# Side-chain replacements in a minibinder against ribonuclease VapC

The target was VapC from Aquificaceae, a ribonuclease of a family known from toxin-antitoxin systems. Its site was a largely helical surface where acidic side chains surround aromatic and aliphatic ones.

Target sequence: MKLLDTGVLLEFFSGSEEEVDRIDALFRDMEKQKEKLLVTEEVITEVVYFLEEVYGWEREVVGDVVSTILMDSLFSVENREVIQNAVKTYLRTRLSFMDCLKGAKAKKRKVKEVISYNRRFEKAGFRLVRP

Starting 82-residue binder: QEELTEAERELIRRLERLLRANGIDPEEFFAGEFDEDDDELREVIRAVIRELMKTLAATKDPELRRFIRRLLRRLFAQFAAQ

The two are predicted to dock like this:
């Protein structure tokens, strides 16, 4: 198993055809060897950040990119269930992806209340407690 | 590309049927000649993306996965700028 860094995923989805061809060749070699690529939670958050905030990609497309990474057996995604739930919330609400991750982790622990200034957490199913 | 597998050809035929059912010329679609601002076209593109993602999740064929990955990244890149 090899760690796949953020920049490589970004180049695959947004880079030139020449760079994508080189990355695809590497992915093909990994599949031939039946070797997976580790995608950490941090890499997922950075991919979302760059696509959304730096490249200006629409939220729906960014969510579909993450879903594609989750669905492809080439990738071993850390905290897969948490990220899957975060993507669902991200696509359904206007919460940031980071807040969707917070929410998904909280729900895994059966937490139902959030202390926050962000009322959008109510759309994610939390009862809001404002300071 | 020129040597598509049978699985890849079958997927393309499915996508072509979906596109034609929605009034989209498959040749223009795969050439990337479409208006990203057209709301009806955007809905069809999202349906294509969903079909590709569904196939990606279901297949154990690494050739088909690579083919789908390449199609998805092209659609994401073309569709993302708004």
């Amino acid at each position: 198993m090899k760690l796949l860094d953020t920049g490589v995923l970004l180049e695959f989805f947004s880079g030139s055809e020449e760079e994508v061809d080189r990355i695809d060749a590497l992915f093909r070699d990994m599949e031939k060897q039946k070797e997976k690529l580790l995608v950490t939670e941090e890499v997922i958050t950075e991919v979302v950040y760059f696509l959304e905030e730096v490249y200006g990609w629409e939220r729906e497309v960014v969510g579909d990119v993450v879903s594609t990474i989750l669905m492809d057996s080439l990738f071993s995604v850390e905290n897969r269930e948490v990220i899957q739930n975060a993507v669902k919330t991200y696509l359904r609400t206007r919460l940031s992806f980071m807040d969707c991750l917070k929410g998904a982790k909280a729900k895994k622990r059966k937490v139902k209340e959030v202390i926050s200034y962000n009322r959008r957490f109510e759309k994610a199913g939390f009862r809001l407690v404002r300071p | 590309q020129e040597e598509l597998t049978e699985a890849e050809r079958e997927l393309i035929r499915r996508l072509e049927r979906l596109l034609r059912a929605n009034g989209i010329d498959p040749e223009e679609f795969f050439a990337g000649e479409f208006d990203e601002d057209d709301d009806e076209l955007r809905e069809v593109i999202r349906a294509v993306i969903r079909e590709l993602m569904k196939t990606l999740a279901a297949t154990k064929d690494p050739e088909l996965r690579r083919f789908i990955r390449r199609l998805l990244r092209r659609l994401f890149a073309q569709f993302a700028a708004q």

The binder met this surface mainly through its third and fourth helices. All structures and binding effects described here came from prediction, not from experiments. Each round was compared with the working design, the best one up to that point.

## 1. F79Y/A80P

F79Y/A80P ranked worse and was dropped. At the end of helix 4, Tyr79 still lay against the target's Val61, and Pro80 kept alanine's contact with target Trp57 and its backbone hydrogen bond to Glu58. Proline may have strained the helix, but the contacts did not explain the decline.

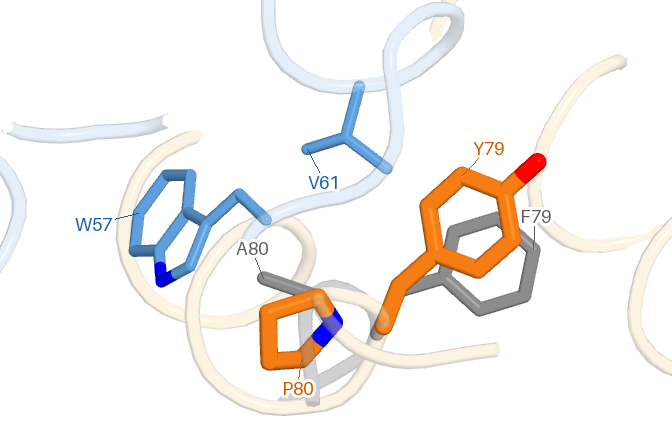
A80P and F79Y near target Trp57 and Val61, with old side chains gray, new ones orange and target residues blue. Each close-up shows one of several predicted models, with close polar atoms joined by dashes; the text follows the consensus of the predictions, so the two can differ.

## 2. I49M/L56A/L72M

The predicted effect of I49M/L56A/L72M was strongly negative, and no reliable binding mode emerged. In helix 3, Ile49 had rested on target Asp64 and Leu56 on Asp72, while Leu72 in helix 4 only grazed Thr68. Disturbed packing was a plausible cause, though no single replacement could be blamed.

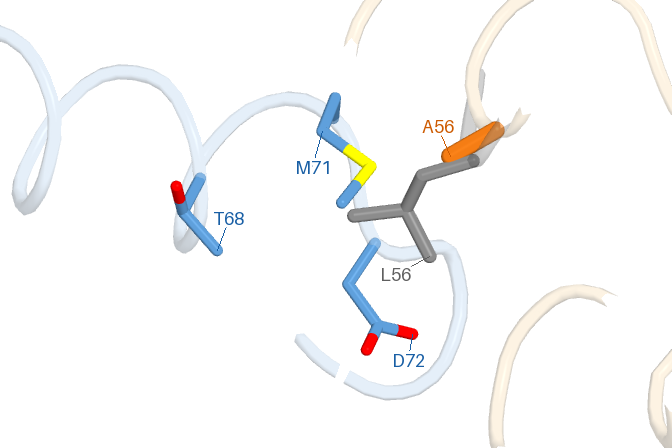
L56A beside target Thr68, Met71 and Asp72.

## 3. R46E

R46E was predicted to be tolerated but was not adopted. Arg46 in helix 3 had formed salt bridges with target Glu60 and Asp64, and glutamate put a like charge beside both. That such a reversal made little difference suggested these bridges contributed little.

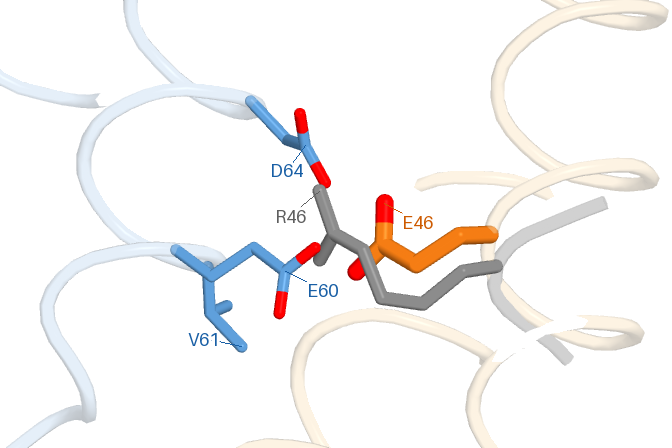
R46E near target Glu60, Val61 and Asp64.

## 4. M53I/R66S/F76R

M53I/R66S/F76R came out far behind in the prediction, with no trustworthy placement of the binder. Met53 had touched target Asp64, Ser67 and Met71, and Arg66 had lain against Arg28. Phe76 had nestled among target Phe13, Trp57, Val61, Asp64 and Val65. Putting a charge in that mostly hydrophobic pocket was a likely problem, though not tested alone.

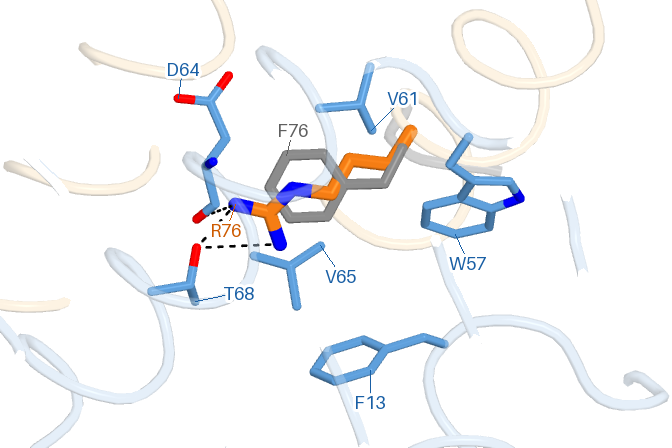
F76R among target Phe13, Trp57, Val61, Asp64, Val65 and Thr68.

## 5. M53R/P62F

The calculation favored M53R/P62F, which became the working design. Where methionine had merely touched target Asp64, Arg53 formed a salt bridge, while still lying along Ser67 and Met71 and adding Thr68. Early in helix 4, Phe62 extended proline's contact with target Glu31 to Lys32. Either the charge pairing or the wider packing could have supplied the gain.

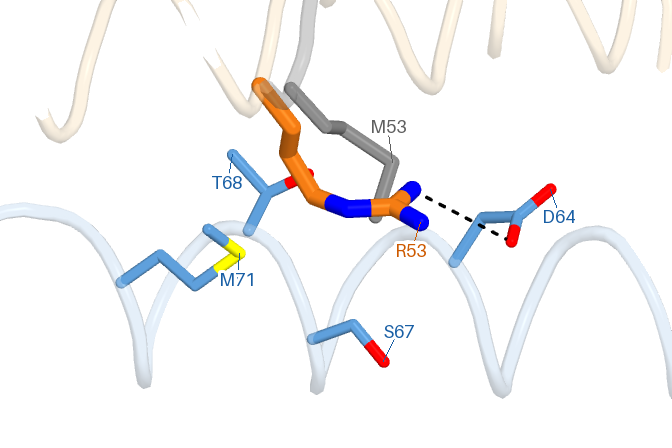
M53R beside target Asp64, Ser67, Thr68 and Met71.

## 6. A80I

A80I ranked worse and was discarded. Isoleucine still touched target Trp57, but the backbone hydrogen bond to Glu58 disappeared, as did the hydrogen bond from binder Gln82 to that residue. The branched side chain may have displaced the binder's tail.

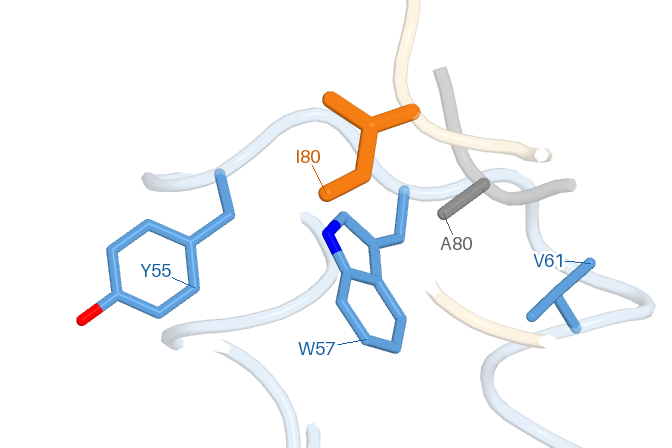
A80I near target Tyr55, Trp57 and Val61.

## 7. E43A

The predicted effect of E43A was neutral, so the working design stayed. Neither glutamate nor alanine at this helix 3 position made lasting contact with the target.

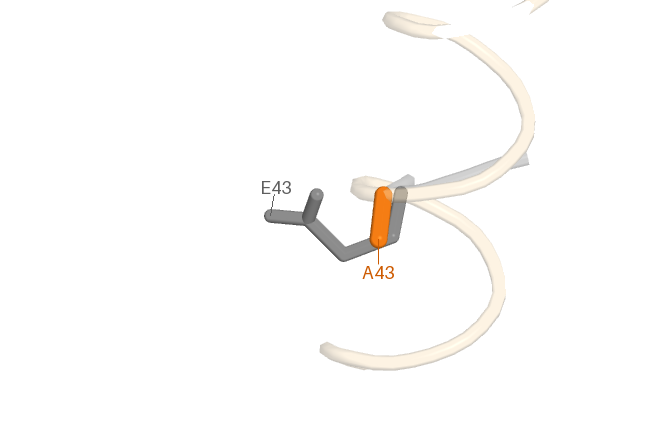
E43A, with no target residue near enough to draw.

## 8. R66M/F76R/Q82F

R66M/F76R/Q82F was predicted to be very damaging. Met66 gave up a salt bridge to target Asp24, and the terminal Phe82 lost glutamine's hydrogen bond to Glu58. Arg76 paired with target Asp64 and hydrogen-bonded to Thr68, but no longer touched Trp57. New polar bonds probably could not repay the cost of burying a charge, although the other replacements may have contributed.

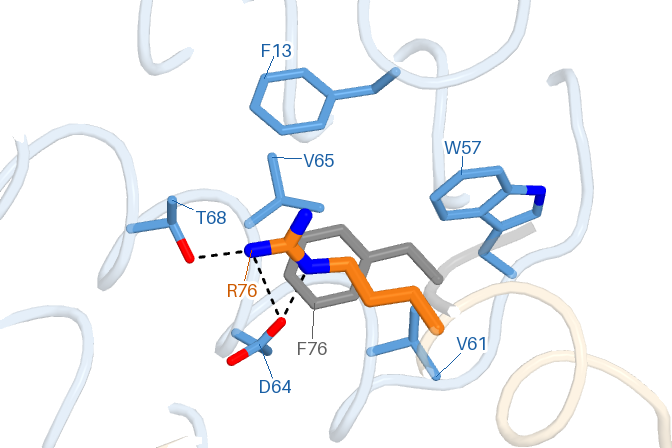
F76R amid target Phe13, Trp57, Val61, Asp64, Val65 and Thr68.

## 9. R66S

R66S came out ahead in the prediction and was carried forward. Arg66 in helix 4 had bridged to target Asp24 while sitting close to the positive Arg28. Serine hydrogen-bonded to Asp24 and still touched Arg28, presumably relieving repulsion without abandoning the acidic partner. This also suggested that R66S had not caused the loss in round 4.

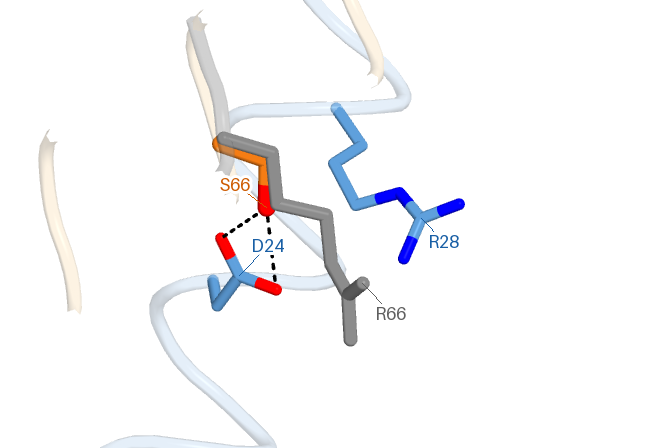
R66S beside target Asp24 and Arg28.

## 10. R65K/F76H

R65K/F76H ranked about level and was not kept. Lys65 preserved arginine's salt bridges to target Glu31 and Asp72 and its hydrogen bond to Ser73. His76 lost target Phe13 and Thr68 but stayed against Trp57, Val61, Asp64 and Val65. Retaining a positive charge and a flat ring, respectively, appeared sufficient.

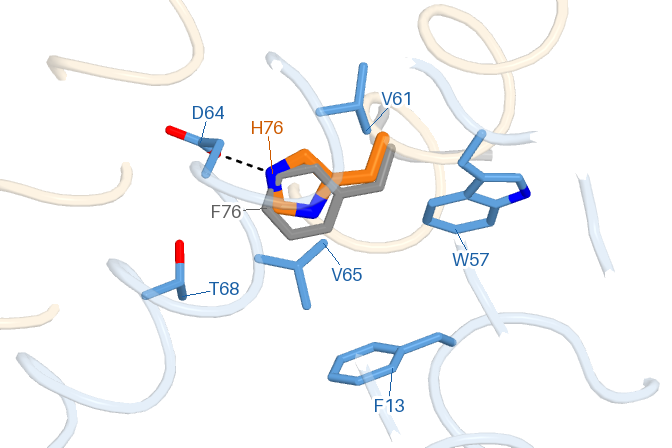
F76H among target Phe13, Trp57, Val61, Asp64, Val65 and Thr68.

## 11. F62L/R65A/A77P

The calculation disfavored F62L/R65A/A77P. Leu62 kept phenylalanine's contacts with target Glu31 and Lys32, but Ala65 surrendered the bonds to Glu31, Asp72 and Ser73. Pro77 touched target Trp57 more closely than alanine had, yet placed a helix breaker in helix 4. The lost charge and the proline were both reasonable suspects.

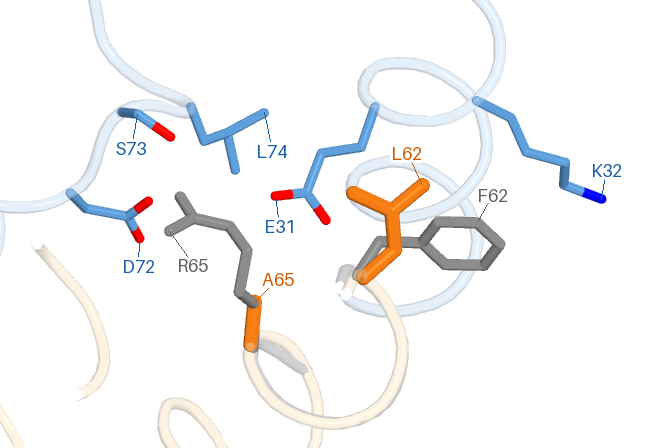
R65A and F62L near target Glu31, Lys32, Asp72, Ser73 and Leu74.

## 12. R65Q/S66N/R69N

R65Q/S66N/R69N ranked far worse, and the model could not place it with confidence. Binder Arg65 and Arg69 had both bridged to target Glu31 and Asp72, with Arg69 also lying on Phe12 and Leu74. Neutral amides probably left that acidic pair uncompensated. The effect of changing Ser66, the partner of target Asp24, could not be separated.

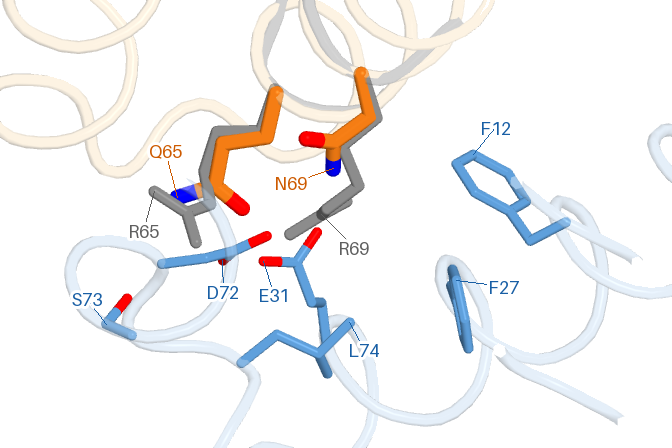
R69N and R65Q, overlaid on the earlier design's pose, near target Phe12, Phe27, Glu31, Asp72, Ser73 and Leu74.

## 13. R42L/F62Y

R42L/F62Y made essentially no difference to the prediction and was set aside. Leu42 in helix 3 lost the salt bridge to target Glu58, while Tyr62 lay on Glu31 and Lys32 just as phenylalanine had. The bridge seemed dispensable.

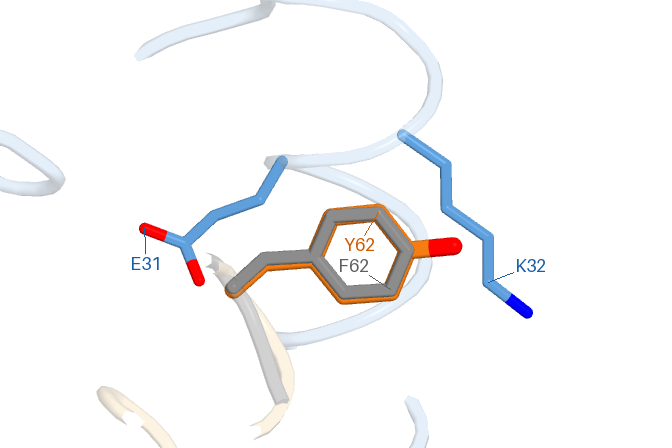
F62Y beside target Glu31 and Lys32.

## 14. E63A

E63A was predicted to be tolerated, leaving the working design unchanged. Alanine removed the salt bridge from this helix 4 position to target Arg28. Exposed ion pairs often add little because water competes for both partners, which may have applied here.

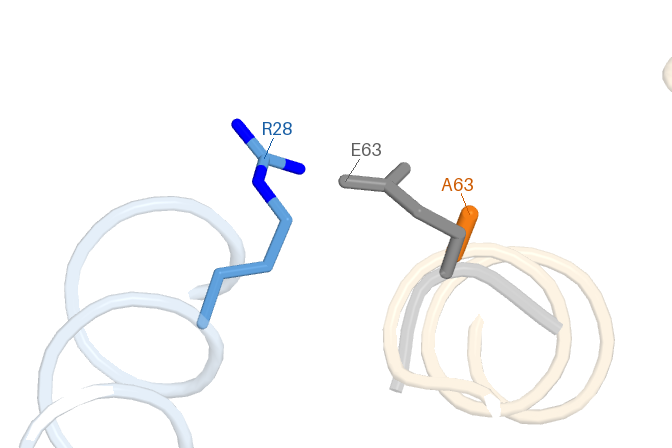
E63A near target Arg28.

## 15. R53F/E63Q/R73Q

The predicted effect of R53F/E63Q/R73Q was sharply negative. Phe53 kept its neighbors but could not form the salt bridge to target Asp64. Gln73 in helix 4 still touched target Phe12 and Val20, but lost Phe13, the bridge to Glu17 and hydrogen bonds to the backbone of Phe12 and Gly15. Gln63 let go of target Arg28, a loss tolerated in round 14, so the two arginine replacements were the likelier causes.

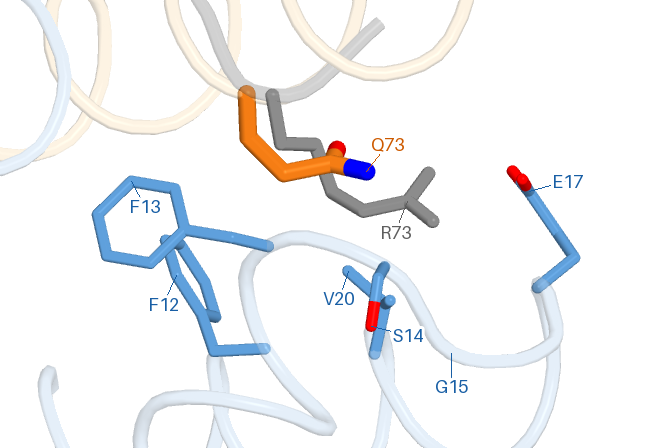
R73Q near target Phe12, Phe13, Ser14, Gly15, Glu17 and Val20.

## 16. E63D

With E63D the ranking hardly moved, and glutamate was retained. The shorter aspartate still reached target Arg28, consistent with an undemanding position.

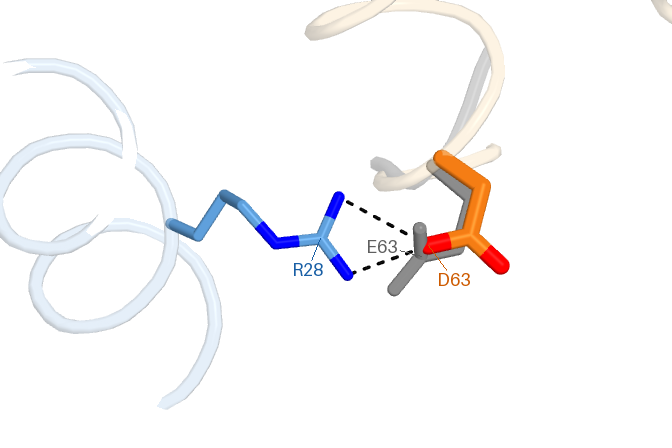
E63D beside target Arg28.

## 17. F62L/A77L/F79L

F62L/A77L/F79L was predicted to be advantageous and became the working design. Leu62 maintained the contacts with target Glu31 and Lys32. Leu77 settled against target Trp57 and Leu79 against Val61, where their predecessors had made only glancing contact. Helix-friendly leucines plausibly fitted this hydrophobic patch more snugly, though none was tested alone.

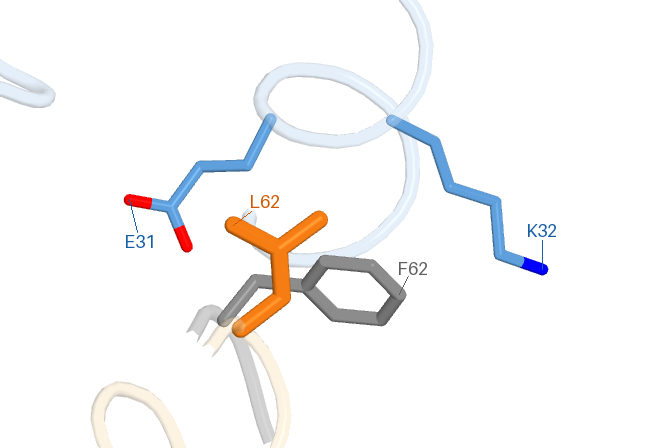
F62L beside target Glu31 and Lys32.

## What the predictions favored

The best design overall carried M53R/P62L/R66S/A77L/F79L. It ranked far better than the start, with a confidently predicted interface.

Final sequence: QEELTEAERELIRRLERLLRANGIDPEEFFAGEFDEDDDELREVIRAVIRELRKTLAATKDLELRSFIRRLLRRLFLQLAAQ

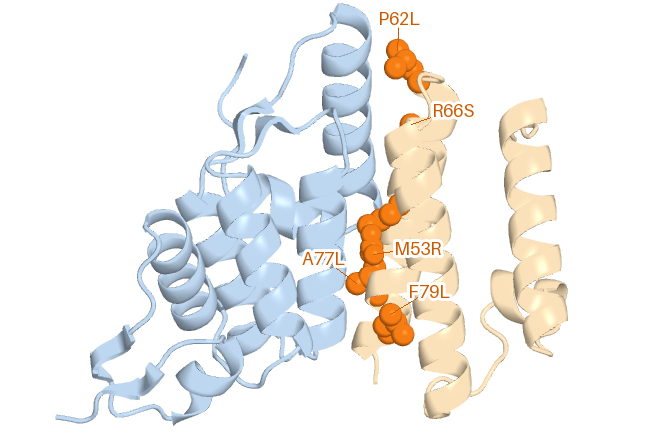
The final complex, with the target pale blue, the binder pale orange and side chains differing from the start shown as orange spheres.

The predictions favored positive binder residues facing the target's acids: Arg53 at Asp64, Arg69 and arginine or lysine at position 65 at Glu31 and Asp72, and Arg73 at Glu17 and the nearby backbone. Binder Arg70, never varied, also bridged to target Glu17, Asp21 and Asp24. Beside the target's Arg28, however, a small polar serine at position 66 did better than arginine.

Around target Trp57 and Val61, the calculation favored a ring at binder position 76, leucines at 77 and 79, and alanine at 80. Binder position 62 accepted several bulky side chains, while 42, 43, 46 and 63 were forgiving.

Isoleucine at 80 was disfavored on its own. With less certainty, because they came in combinations, the predictions also argued against arginine at 76, prolines late in helix 4, neutralizing the central arginines, and altering Ile49, Leu56 and Leu72 together.